Researcher: The target is an aspartyl-phosphate phosphatase Spo0E family protein from Eubacteriales.

Target sequence: MNYGRCIIFGDKECKKTLPMSLAELESAVFEITKKQNYISNCGLSVEVTALAIKELQEQKKELLDLMHKKVDEL

Starting nanobody, numbered sequentially: QVQLVESGGGSVQAGGSLRLSCAASGSLFDLDLLAWFRQAPGKGREGVAVISPYPSYADAVKGRFTISQDNAKNTLYLQMNSLKPEDTAMYYCAASTGIVRRSLLFRPEVYQYWGQGTQVTVSS

Co-folded model of the target and the binder:
Amino acid sequence: MNYGRCIIFGDKECKKTLPMSLAELESAVFEITKKQNYISNCGLSVEVTALAIKELQEQKKELLDLMHKKVDEL
Amino acid sequence: QVQLVESGGGSVQAGGSLRLSCAASGSLFDLDLLAWFRQAPGKGREGVAVISPYPSYADAVKGRFTISQDNAKNTLYLQMNSLKPEDTAMYYCAASTGIVRRSLLFRPEVYQYWGQGTQVTVSS
């Protein structure tokens, strides 16, 4: 939960603390995807929406890369 | 449910360029794998480029093709440069949920959603 919370709030130091399990990574990606869909439907300006989506997408890419590494080790 | 529609195909001379587009009816955010495949007459579909989450390419197209995505436009692109007659094929946009081994990313069986295809013809 703490790592997932750090991802949601963007705390860089949390990314250094503990390895996440595949299930924890899936949950974190799901939470980021929920935020992206919510932001896309909020009616914000195009520029504000694009910036928020981009920040979340960068966090999501890191998690997906870790998930691929874990799946490859199986 | 996601519907994918390709566009941008056509005829060009060897050495030319084309940019393919794939518009999605649903949110690309919900998809974990995005890819371009191609199929020449009488052959199976072969993977060309994949995003998951970083681009990967088939050897035959490395350095010539670039896959990209624009989340604001909900669109996947394939920029094709230095085209050769061997690139002549029907090009398909594909997408899926879930994560698989990287060795499987270029296999068509992995992908859940497919467009109808757009024809690319490269004349010598």

Modeller: All structures and binding outcomes here are computed predictions, not measurements.

Researcher: The first step changes the binder's F to W at position 29, S to T at 52, I to V at 99 and R to T at 101. True or false: predicted binding changes very little.

Modeller: False; it deteriorates. Neither design has a reliable placement on the target, so contacts cannot explain why. The starting design remains the incumbent.

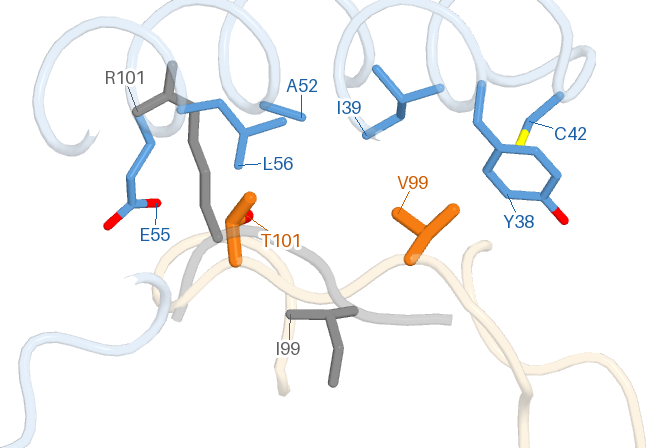
I to V at 99 and R to T at 101 near target Y38, I39 and E55, with the old binder overlaid on the new pose (old side chains gray, new orange, target blue). Only one of the repeated predictions is pictured each time, with dashes for its possible hydrogen bonds; the discussion ignores those that don't recur across predictions.

Researcher: Would S to D at position 27, L to D at 33, S to A at 52 and R to P at 102 make it bind any differently?

Modeller: Yes, more weakly, by prediction. Placement is still uncertain, leaving no contacts to interpret, and the substitutions are dropped.

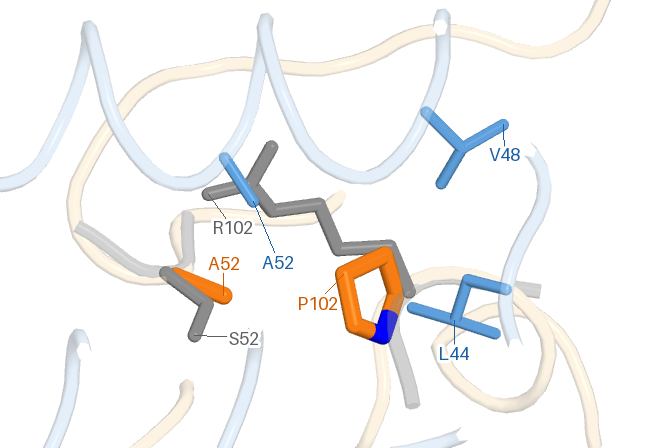
R to P at 102 and S to A at 52 near target L44, V48 and A52, with the old binder overlaid on the new pose.

Researcher: I need at least the incumbent's binding. Does F to L at position 29 with D to N at 32 clear that bar?

Modeller: Yes, predicted binding surpasses it, and both substitutions carry forward. A defined pose appears: in CDR1, L29 rests against target Q36 and its backbone hydrogen-bonds to target K60, while N32 meets target L64. Removing a charge beside that leucine may help, but neither substitution is isolated.

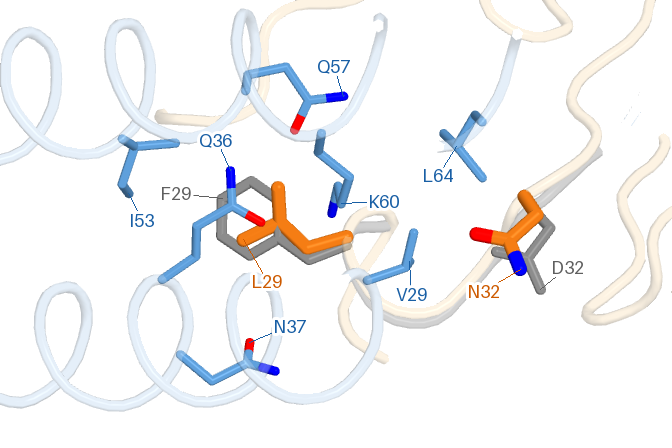
F to L at 29 and D to N at 32, with target Q36, K60 and L64.

Researcher: Is binding lower or higher after L to I at position 28, N to F at 32, Y to W at 54 and R to S at 101?

Modeller: Far lower, as modelled, with no dependable pose. Binder L28 has no steady contact to lose, but bulkier rings may crowd N32's spot on target L64 and Y54's on target K61 and D65. Serine also lacks R101's reach toward target V71 and L74.

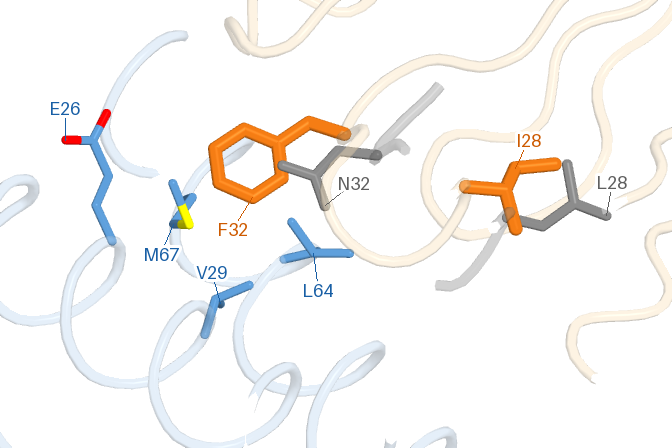
N to F at 32 and L to I at 28, with target E26, V29, L64 and M67.

Researcher: What do D to N at position 30 and I to L at 99 do to affinity?

Modeller: They reduce predicted affinity, and the pose becomes uncertain. The incumbent's D30 hydrogen-bonds to target N37, and its I99, in CDR3, lies against target L64, M67 and H68. Leucine's different branching may fit there less well.

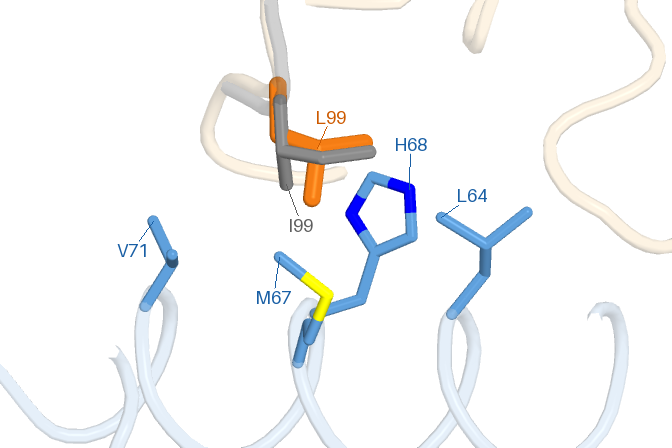
I to L at 99, with target L64, M67 and H68.

Researcher: True or false: binding barely changes with L to F at position 29, D to F at 30, L to F at 31 and N to D at 32.

Modeller: False; computed binding deteriorates, without a clear pose. This reverses both retained substitutions and removes the side chain that bonds to target N37, either of which could matter.

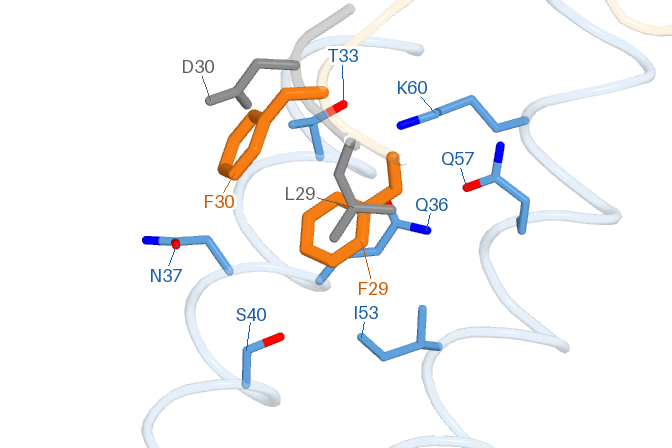
L to F at 29 and D to F at 30, with target Q36, N37 and K60.

Researcher: Would L to P at position 29 and L to M at 105 leave it binding differently?

Modeller: Yes, far more weakly in the prediction, with no settled placement. Proline may distort the backbone through which binder L29 bonds to target K60. Binder L105 only grazes target H68, though its replacement could contribute.

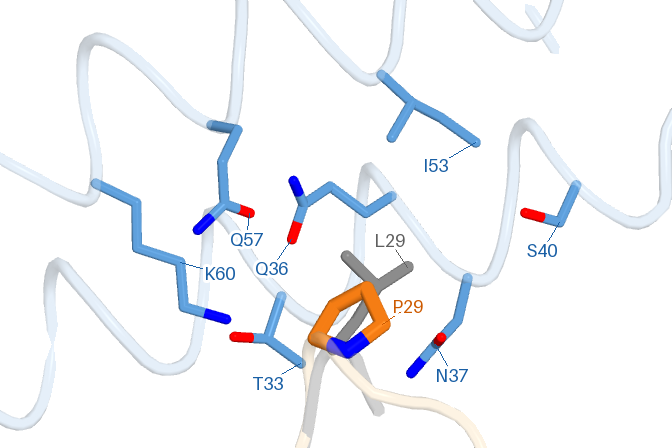
L to P at 29, with target Q36, I53 and K60.

Researcher: Does L to G at position 29, with R to K at 101 and R to Y at 102, at least match the incumbent?

Modeller: No, it is predicted to fall far short, and its pose is unreliable. Glycine removes the side chain lying against target Q36. Binder R102 forms a salt bridge with target D65, which tyrosine cannot replace, and lysine may not reproduce R101's contacts despite keeping its charge.

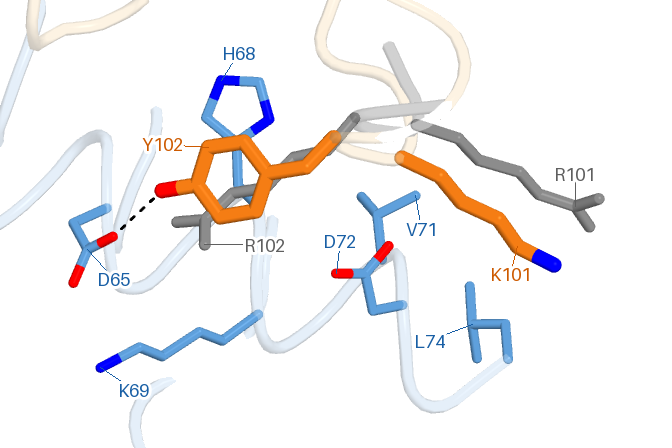
R to Y at 102 and R to K at 101, with target D65, H68, D72 and L74.

Researcher: Is binding lower or higher after L to F at position 31, L to I at 33, P to A at 53 and I to V at 99?

Modeller: Higher, as computed, so all four join the incumbent. The contacts do not explain the gain. Position 31 still has no steady partner, 33 still brushes target H68, and 53, in CDR2, stays against target K61, L64 and D65. V99 keeps target M67 and H68 but loses L64, and binder R102 loses a hydrogen bond to target D65's backbone.

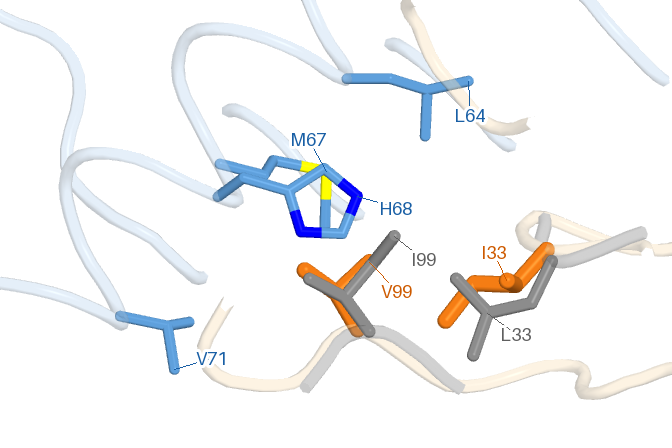
I to V at 99 and L to I at 33, with target L64, M67 and H68.

Researcher: What do D to N at position 30, S to T at 96 and G to P at 98 do to affinity?

Modeller: They raise predicted affinity and are kept. N30 preserves the hydrogen bond to target N37, and binder L105 now rests against target H68. Positions 96 and 98 make no steady contact before or after, so they may help by shaping CDR3. The earlier setback involving N30 may therefore reflect its partner, L99.

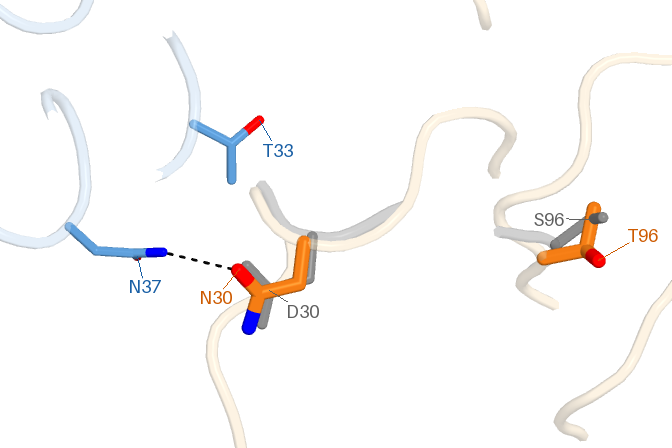
D to N at 30 and S to T at 96, with target T33 and N37.

Researcher: True or false: S to R at position 27 and S to Y at 52 change binding very little.

Modeller: False; modelled binding deteriorates sharply. R27 keeps the bond to target N37 and adds one to N41. However, Y52 touches target H68 without serine's hydrogen bond, and binder framework N71 leaves target I53. The large ring may displace the binder, outweighing the extra bond.

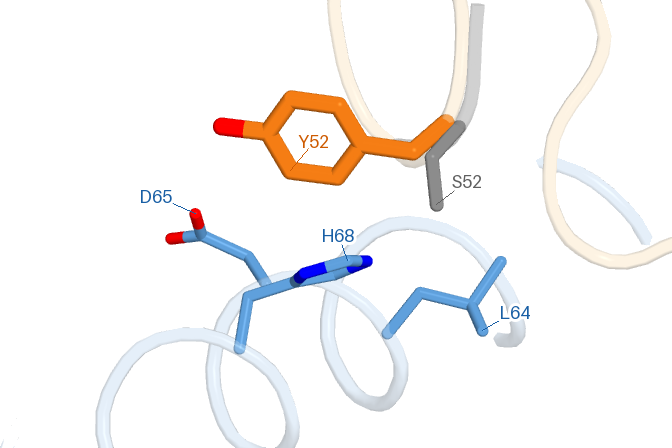
S to Y at 52, with target L64, D65 and H68.

Researcher: Would S to W at position 27, L to R at 29, V to L at 100 and R to W at 101 alter binding?

Modeller: Yes, it is expected to be much weaker, with no trustworthy pose. This step may disturb both ends of the interface. In the incumbent, S27 and L29 engage target N37, Q36, I53 and K60, V100's backbone bonds to target H68, and R101 reaches target V71 and L74.

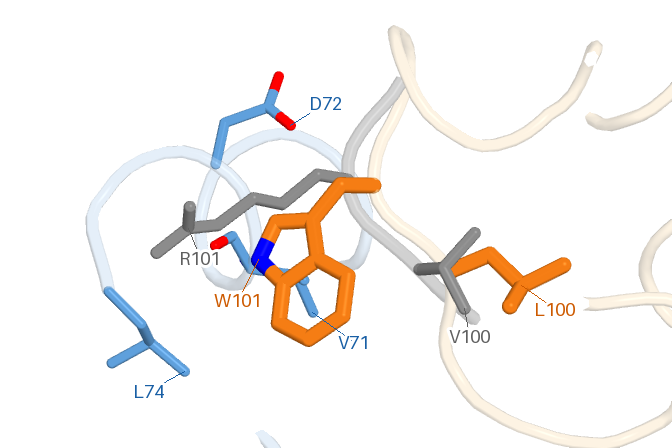
R to W at 101 and V to L at 100, overlaid on the earlier pose beside target V71, D72 and L74.

Researcher: Does N to V at position 30, with S to N at 52 and R to Q at 101, meet the incumbent's standard?

Modeller: No, predicted binding falls far short, and placement is unresolved. All three original residues make hydrogen bonds, to target N37, H68 and the L74 backbone respectively. Valine's side chain cannot, and the two amides may have the wrong reach.

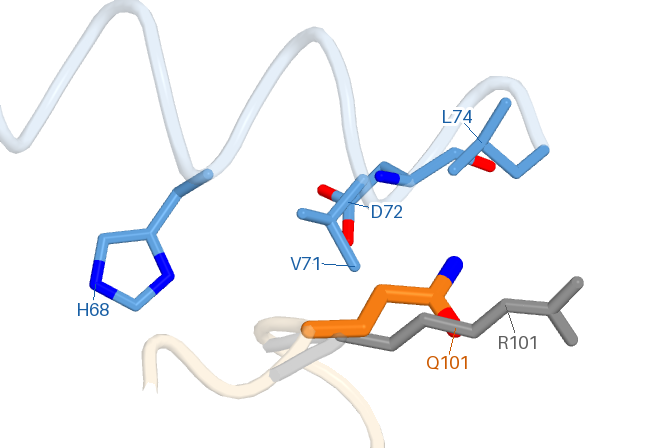
R to Q at 101, overlaid on the earlier pose beside target V71 and L74.

Researcher: Is binding lower or higher after I to N at position 33 and R to T at 102?

Modeller: Much lower, by prediction, with no reliable pose. Binder I33 only skims target H68, whereas R102 lies against target H68 and D72, its salt bridge now with D72. Losing that long, positive side chain is a plausible cause, though a polar residue at 33 could also unsettle the binder.

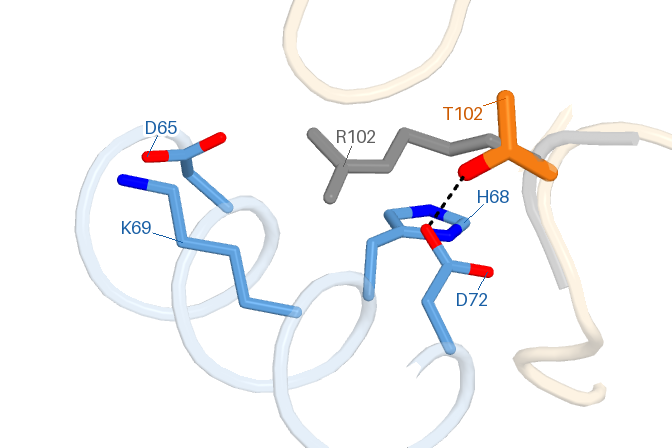
R to T at 102, with target D65, H68 and D72.

Researcher: What do S to G at position 27, Y to F at 54 and V to F at 99 do to affinity?

Modeller: They greatly reduce computed affinity and leave the pose in doubt. Glycine lacks S27's hydroxyl for bonding to target N37, and position 54 loses its hydroxyl near target D65. Phenylalanine may also be too large where V99 meets target M67 and H68.

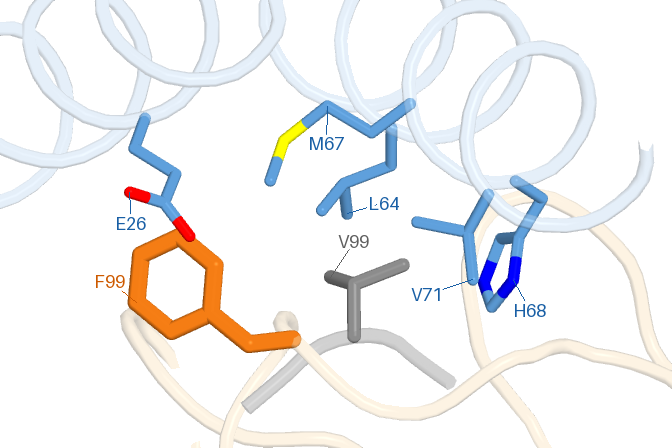
V to F at 99, overlaid on the earlier pose beside target L64, M67 and H68.

Researcher: True or false: binding hardly changes with N to F at position 30, N to P at 32 and A to P at 53.

Modeller: False; predicted binding deteriorates greatly. Binder F30 lies against target F30, T33 and N37, but both hydrogen bonds to N37 disappear. P32 keeps target L64, while P53 loses target D65 and L29 loses target I53. S52 trades packing against target H68 for a backbone hydrogen bond. The new contacts apparently do not repay those lost.

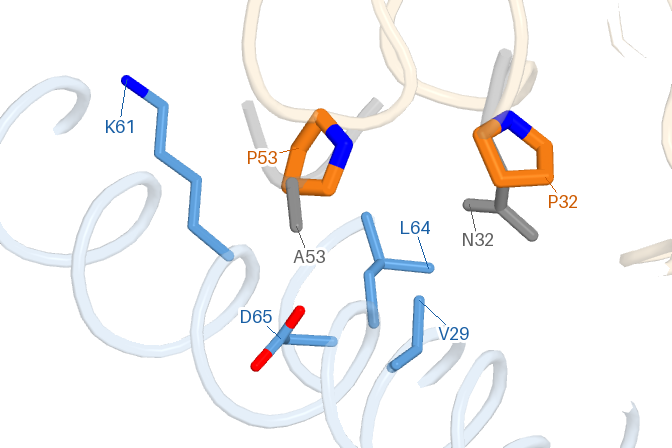
A to P at 53 and N to P at 32, with target K61, L64 and D65.

Researcher: Which design is best overall?

Modeller: The incumbent from step ten, which also carries the substitutions of steps three and nine. It is predicted to bind far better than the start, with moderate confidence in its interface.

Final sequence: QVQLVESGGGSVQAGGSLRLSCAASGSLLNFNILAWFRQAPGKGREGVAVISAYPSYADAVKGRFTISQDNAKNTLYLQMNSLKPEDTAMYYCAATTPVVRRSLLFRPEVYQYWGQGTQVTVSS

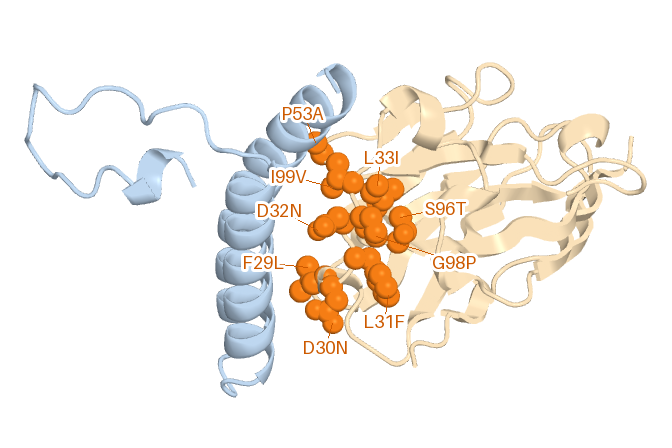
The final complex, with the target pale blue, the binder pale orange and side chains that differ from the start as orange spheres.

Researcher: What does this target want from a binder?

Modeller: The substitutions come in groups, so individual preferences are inferences. In CDR1, the predictions favor small hydrogen-bonding side chains at 27 and 30 for target N37, leucine at 29 against target Q36 and I53, and neutral asparagine at 32 beside target L64.

Target H68 is the hub, met by the binder's small polar S52, compact hydrophobic V99, V100 backbone, R102 and L105. Nearby, binder A53 and Y54 cover target D65. Arginines are favored at 101, reaching target V71 and L74, and at 102, pairing with an aspartate.

The predictions disfavor designs that replace either arginine or L29, put aromatic bulk at 52 or 99, or exchange the polar side chain at 30 for a hydrophobic one.